# A nanobody on the helix and loop face of a probable 2-phosphosulfolactate phosphatase

The surface covered by this nanobody centred on a short helix with acidic, hydrophobic and basic side chains, flanked by strands and loops that contributed several aromatic rings. It belonged to a probable 2-phosphosulfolactate phosphatase from a Bacillota bacterium.

Target sequence: MRADVILSPGEYGLHELARKTAIVIDVFRFTTTVLTALEAGMERFFPVMEIEEAWAMKERYPDYFLAGERQALRIPGFDFGNSPLEHHGKLYPGGMLVCSTTNGTRAIYGARGSQEVVLASLRSARAVASYVQKQGRDVVMFPAGLKGTYSLEDTWCAGLILSDLKPRNLGDGAKTARLVYEGIPLDQLRASAHGERLQSLGLHDDLAFCLELNASSGVIVWDQESGWGAMAR

Starting nanobody: QVQLVESGGGLVQPGGRLRLSCAASGFTYPPLFMQWYRQSPGTERELVAAILVPDGRTDYGDSVKGRFTISRDNAKTTVYLEMNSLKPEDTATYYCSALNIGKNYWGRGTQVTVSS

Computed backbone of the complex, before any changes:
Amino acid sequence: MRADVILSPGEYGLHELARKTAIVIDVFRFTTTVLTALEAGMERFFPVMEIEEAWAMKERYPDYFLAGERQALRIPGFDFGNSPLEHHGKLYPGGMLVCSTTNGTRAIYGARGSQEVVLASLRSARAVASYVQKQGRDVVMFPAGLKGTYSLEDTWCAGLILSDLKPRNLGDGAKTARLVYEGIPLDQLRASAHGERLQSLGLHDDLAFCLELNASSGVIVWDQESGWGAMAR
Amino acid sequence: QVQLVESGGGLVQPGGRLRLSCAASGFTYPPLFMQWYRQSPGTERELVAAILVPDGRTDYGDSVKGRFTISRDNAKTTVYLEMNSLKPEDTATYYCSALNIGKNYWGRGTQVTVSS
């Protein structure tokens, strides 16, 4: 297995994706939040890039739930923001969740053309590593970043996944992610740009939840053909 | 350059059929929704049909349910409107629209006239 990491969102589209598994990572908070919503019983999620698209979905399908944030706050009129704690410990009877974020959604759509698109977080890192190992394809990881820039916590998560995958061949992005994981203690991710932003907004509990390692066995697969994502079976 | 190009309009007798096409080009990502709207002189533009492009789910305006069918090609770059049992009330300019990355795009329209 060969693995690589696209360290910056600005490099999406510069890597060969055919026949590879893409792993999308948005630790603070999108991929963590979607995992938690699906664990609470949401059946599927549909990522959209813009708020207007979420409203268009709701207008046609009134039973869908809307989730999304701007500046870390729930979009007015949406059912949920982007806090995993809105879902943790809840039980839903099912449901269809339309998600509007910027960083995580762009990473998902940037992964189109891959053989399979999987979402990962620190909570699911080992489960994702085991899943992609069984598939046996080469891997490319998509840290979502922050406003188009490099993300320390997403790169660290990529490095964590690599530590379980143990691929025979690493691209330069994967070598970098491994060094970041090996060289930075987990708690230092609080001092990342995104971690500091969440703390300045009083979202300390969200941050702590996103930083829990391997607390879930869930694996999320996004079907680029239909636009829906769900737990892998 | 984003383009939506309608075709297939024309003159048809009541009870007849037409098939409209809308070819979409210049989008970086596929549209979320593609839609047909129509407008008669002196009226507001009304929704005729919509398709959620990725998964193919469809919706229709009440006045056309059971008579009109929206579909898309396998490449998801062209949508069609099959119009059956046409009535004089269906006479309008038919517009294709696309919702893509939060923006609505419009074609130039194609005229459908139902008259004996």

Nothing was measured in the lab: every structure was predicted, and every effect was judged from the computed interface. Residues are numbered sequentially along each chain, not by an antibody scheme.

In the starting model, the target's helix presented Glu53, Ala56, Met57 and Arg60 to the binder. The target's Phe46, Tyr61 and Tyr64 lay alongside, as did a stretch near its C-terminus running from Glu225 to Trp228. Each mutant was built on the best design so far, the incumbent, and compared with it.

## CDR3 and CDR1 along the helix

In terms of predicted binding, Gly102Ala was a large step backward from the starting design. The binder's Gly102, in CDR3, had only grazed the target's Glu50, Glu52 and Glu53, yet with alanine there the nanobody could not be placed with confidence. Such faint contacts do not explain the loss. The loop may have needed a backbone conformation that glycine adopts easily, or lacked room for a methyl group. Glycine stayed.

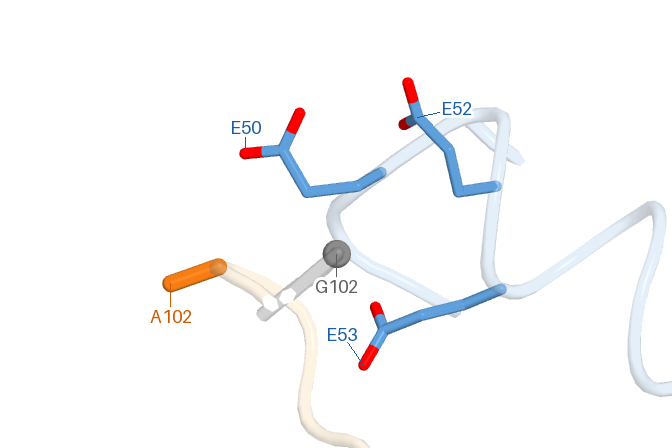
Gly102Ala laid onto the earlier pose near the target's Glu50, Glu52 and Glu53, with the old side chain gray, the new one orange and target residues blue. Throughout, dashed lines are the polar contacts of just the one model drawn; the text counts only contacts that most of the models share.

The next mutant, Ile101Gly, outperformed the incumbent in the prediction. The binder's Ile101 had rested against the target's Met49 and Glu50 while its backbone hydrogen-bonded to Glu53. Glycine gave up the packing and kept the hydrogen bond, which needs no side chain on the binder. I would infer that the backbone was the useful part, and that a greasy, branched group added little at this acidic spot. This mutant became the incumbent.

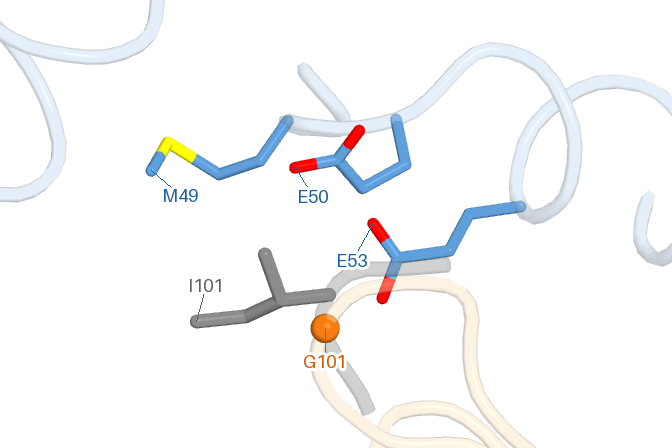
Ile101Gly beside the target's Met49, Glu50 and Glu53.

Phe33Leu behaved as a severely compromised binder in the model. The CDR1 phenylalanine had lain against the target's Ala56, Met57, Arg60 and Tyr61, and the leucine mutant had no reliable docking position. Leucine is still hydrophobic, but it probably could not replace a broad, flat ring, which suits methionine, arginine and tyrosine neighbours particularly well. The mutation was dropped.

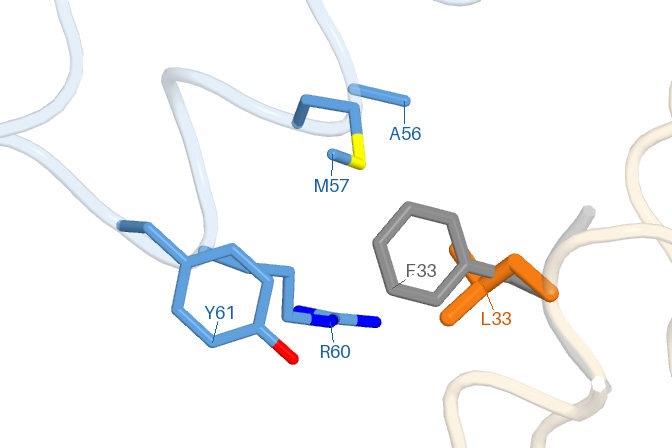
Phe33Leu superimposed on the earlier pose, with the target's Ala56, Met57, Arg60 and Tyr61.

## The edges at Trp228 and Arg112

Asp55Ser, in CDR2, was predicted to hurt binding badly. The aspartate had touched the target's Ser226 and Trp228 and made a hydrogen bond to the tryptophan. Serine stayed against Ser226 and even gained a backbone-to-backbone hydrogen bond with it, but lost Trp228 altogether. A carboxylate is a good acceptor and reaches farther than a serine hydroxyl, so the link to the tryptophan was apparently worth more than the new bond. Asp55 was retained.

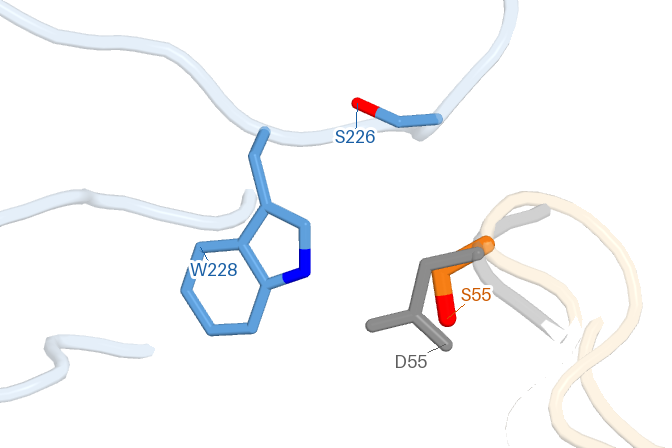
Asp55Ser next to the target's Ser226 and Trp228.

Pro30Ile came out as likely to benefit binding relative to the incumbent. The CDR1 proline had only brushed the target's Arg112, and isoleucine made no persistent contact with the target, so the contacts offer no explanation. Removing one of two consecutive prolines may have let the loop settle more comfortably. The mutation was carried forward alongside Ile101Gly.

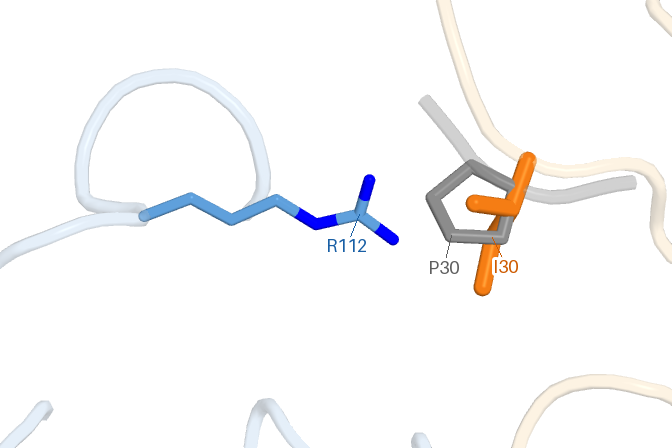
Pro30Ile and the target's Arg112.

## Around Arg60 and Tyr61

Ala50Pro was predicted to weaken binding. The binder's Ala50, at the start of CDR2, had sat against the target's Arg60, and proline did the same. The visible change was elsewhere: the binder's framework Lys76 lost both its salt bridge to the target's Glu225 and its hydrogen bond to that residue's backbone. Proline restricts the main chain and lacks an amide hydrogen, so it may have distorted the strand and shifted the nanobody. The incumbent stood.

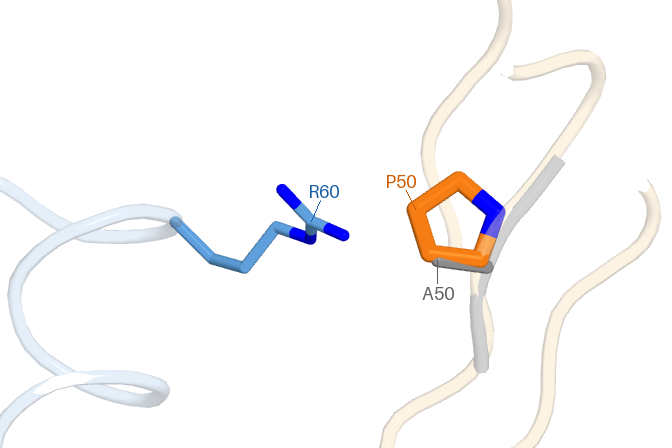
Ala50Pro against the target's Arg60.

For computed binding, the pair Phe33Tyr and Arg57Leu was a major setback, and no dependable complex emerged. Tyrosine added a hydroxyl to the binder ring that had lain among the target's Ala56, Met57, Arg60 and Tyr61. Leucine replaced a CDR2 arginine that had leaned on the target's Tyr61 and hydrogen-bonded to Tyr64, a bond that a leucine side chain cannot make. Either change could have been responsible, and neither was kept.

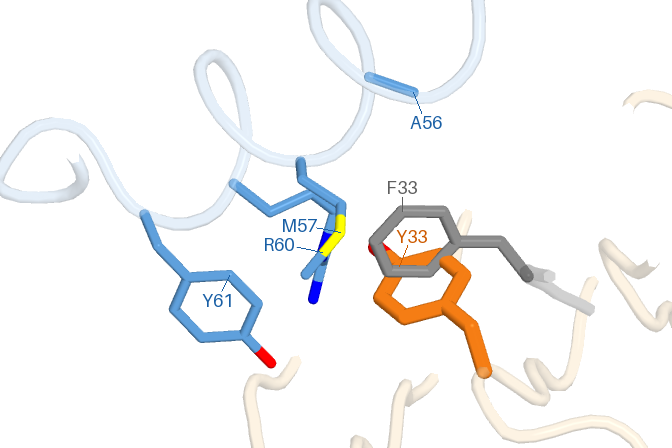
Phe33Tyr among the target's Ala56, Met57, Arg60 and Tyr61.

Ala50Gly underperformed the incumbent in the calculation. Without its methyl group, the binder's position 50 hardly reached the target's Arg60. The binder's Asp59 gained a salt bridge to that arginine, while its Asp55 lost contact with the target's Ser226, and the new charge pair evidently did not compensate. Taken with the proline result, this suggested that the position needed a small side chain on an ordinary backbone, neither loosened nor locked. Alanine remained.

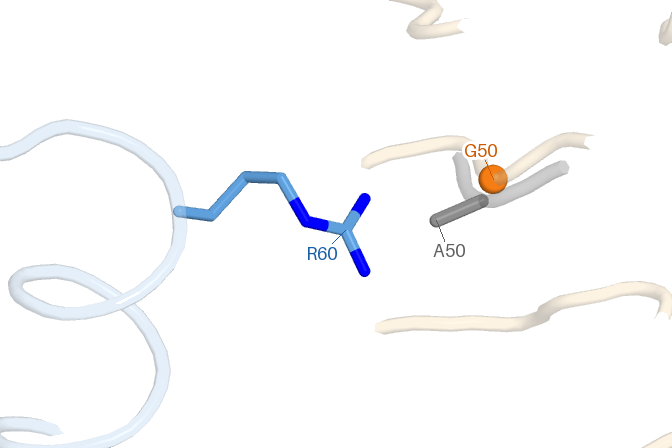
Ala50Gly near the target's Arg60.

The double mutant Tyr29His with Arg57Gln behaved as an improved binder in the model. In CDR1, histidine skimmed the target's Arg112, much as tyrosine had in the incumbent. In CDR2, glutamine preserved both of the arginine's interactions, lying against the target's Tyr61 and hydrogen-bonding to Tyr64, so that bond did not require a positive charge. Shedding a charge near a surface that carries arginines may have helped, but the contacts were essentially unchanged and neither mutation was tested alone. Both entered the incumbent.

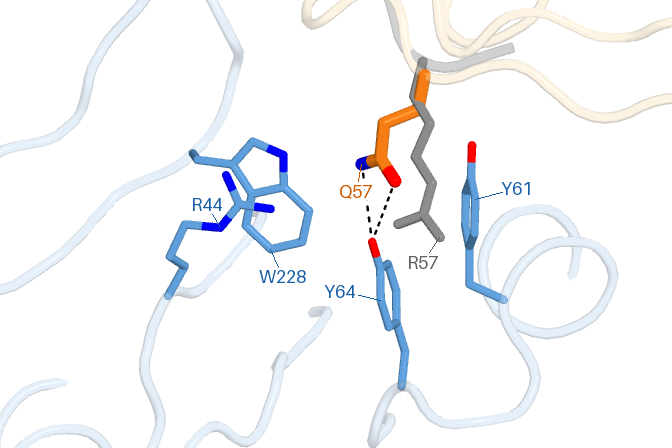
Arg57Gln with the target's Arg44, Tyr61, Tyr64 and Trp228.

## The Phe46 and Met57 patch and its neighbours

Pro54Asn combined with Gly102Asp was predicted to hurt binding severely, leaving the nanobody without a trustworthy placement. The CDR2 proline had nestled against the target's Phe46 and Ser226, and asparagine swapped its nonpolar ring for a polar amide. Aspartate put a negative charge where the binder's Gly102 had approached the target's Glu50, Glu52 and Glu53. Repulsion is plausible, although neutral alanine had also fared very poorly there, so simply losing glycine might have been enough. The blame could not be divided, and both were discarded.

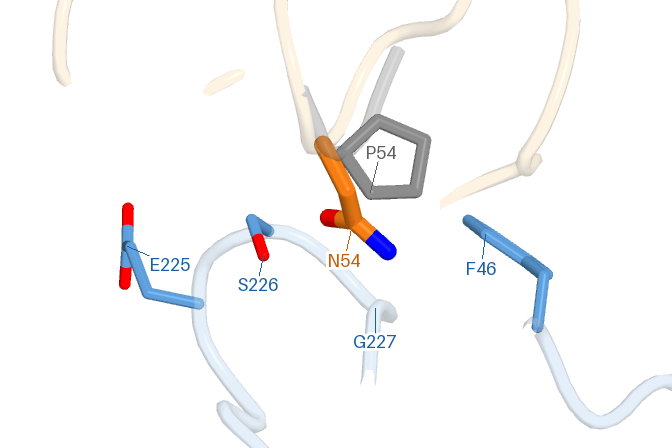
Pro54Asn laid onto the earlier pose, with the target's Phe46, Glu225, Ser226 and Gly227.

Leu52Phe together with Asp59Glu was likely, by the prediction, to be highly detrimental, and again the binding mode was uncertain. The binder's Leu52 had fitted against the target's Phe46 and Met57, whereas its Asp59 had only a glancing contact with Arg60. Both CDR2 mutations kept the general chemistry and added size. Crowding by the phenyl ring seems the more natural explanation, but the longer acid could not be excluded. The incumbent was unchanged.

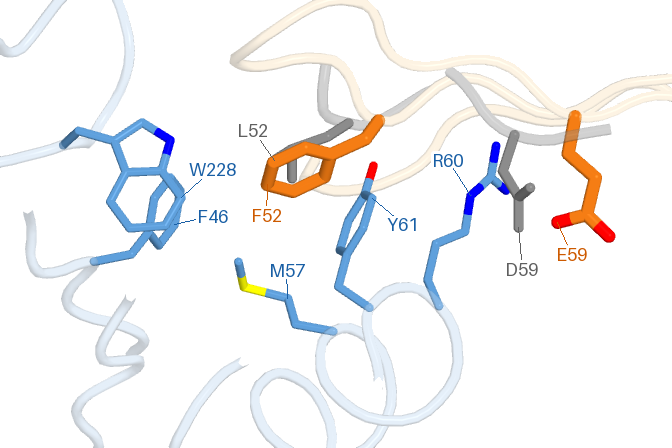
Leu52Phe and Asp59Glu with the target's Phe46, Met57, Arg60, Tyr61 and Trp228.

Phe33Pro was predicted to weaken binding sharply, with no convincing complex to inspect. Proline removed the aromatic ring that had spanned the target's Ala56, Met57, Arg60 and Tyr61, and it also constrained the CDR1 backbone. As with leucine, the simplest reading was that a smaller aliphatic residue could not cover this site. Phenylalanine stayed.

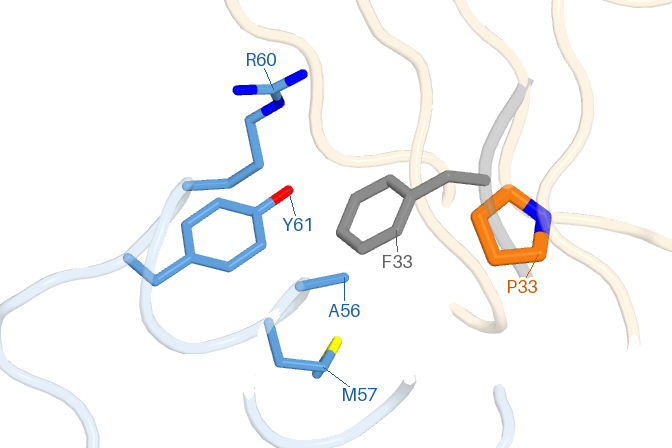
Phe33Pro superimposed on the earlier pose beside the target's Ala56, Met57, Arg60 and Tyr61.

In terms of modelled binding, Leu32Ile fell far behind the incumbent. The CDR1 leucine had touched the target's Phe46, Glu53 and Met57, but isoleucine kept only Glu53. The two residues are isomers, which points to shape: branching closer to the backbone probably kept isoleucine from reaching both hydrophobic partners. It was not adopted.

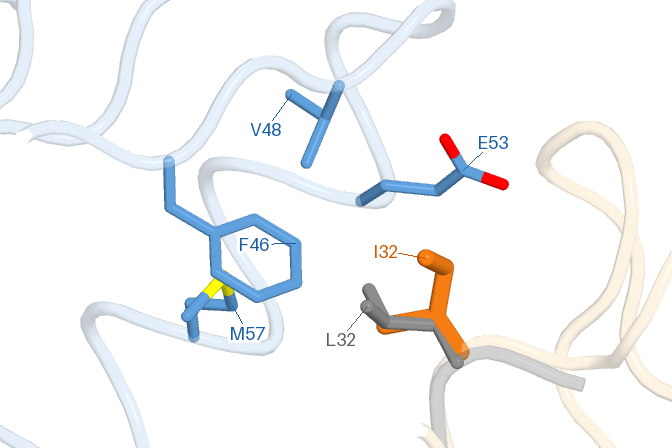
Leu32Ile with the target's Phe46, Val48, Glu53 and Met57.

Pro54Ile also underperformed the incumbent by a wide computed margin. Isoleucine kept the proline's contacts with the target's Phe46 and Ser226 and added one with Glu225, but the binder's Lys76 lost its salt bridge to that glutamate. The bulkier side chain may have displaced the acid, or the CDR2 turn may have depended on proline's rigidity. The latter would also fit the asparagine-containing mutant. Proline was retained.

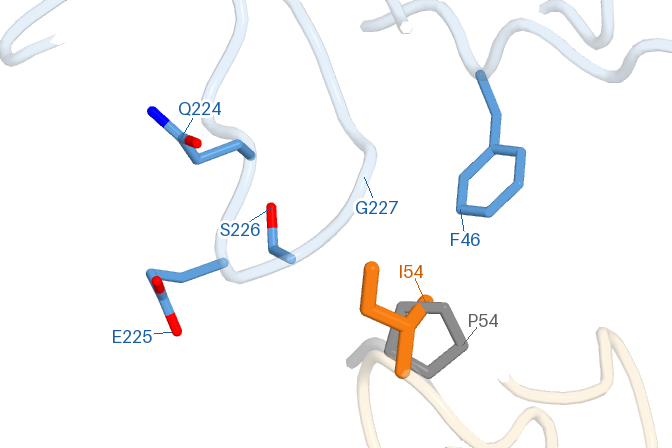
Pro54Ile beside the target's Phe46 and the stretch from Gln224 to Gly227.

## What the target wanted from a binder

The best design carried Tyr29His, Pro30Ile, Arg57Gln and Ile101Gly. It was predicted to bind far better than the starting nanobody, and its interface was modelled with confidence.

Final nanobody: QVQLVESGGGLVQPGGRLRLSCAASGFTHIPLFMQWYRQSPGTERELVAAILVPDGQTDYGDSVKGRFTISRDNAKTTVYLEMNSLKPEDTATYYCSALNGGKNYWGRGTQVTVSS

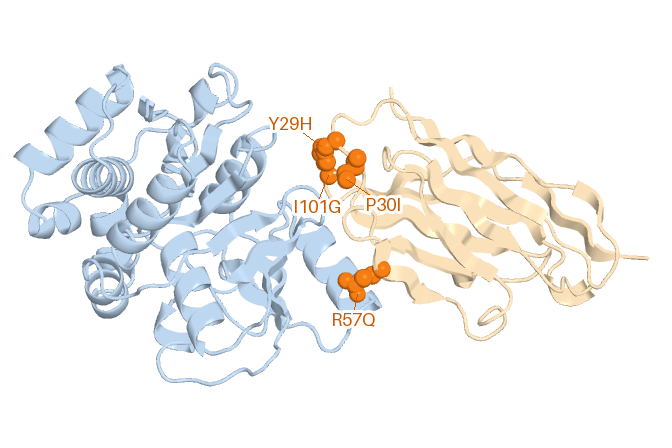
The final complex, with the target pale blue, the binder pale orange and the side chains that differ from the start as orange spheres.

The predictions favored a closely fitted hydrophobic centre: the binder's Leu32 and Leu52 against the target's Phe46 and Met57, Phe33 across the helix, and Pro54 beside Phe46. Ala50 supplied a small contact with the target's Arg60, which also met the binder's Gln35 and Leu47, neither of them varied.

Around that centre, they favored specific polar links: the binder's Asp55 to the target's Trp228, a hydrogen-bonding side chain such as Gln57 to Tyr64, and Lys76 to Glu225. By the target's acidic patch, glycine was preferred at binder positions 101 and 102, with the backbone of 101 bonding to Glu53 and Leu99 resting against the same residue.

The predictions argued against reshaping the central side chains, even conservatively, adding a side chain at binder position 102, or disturbing the links to the target's Trp228 and Glu225. The room for computed improvement lay at the margins, and none of the gains came with a new contact at a mutated position.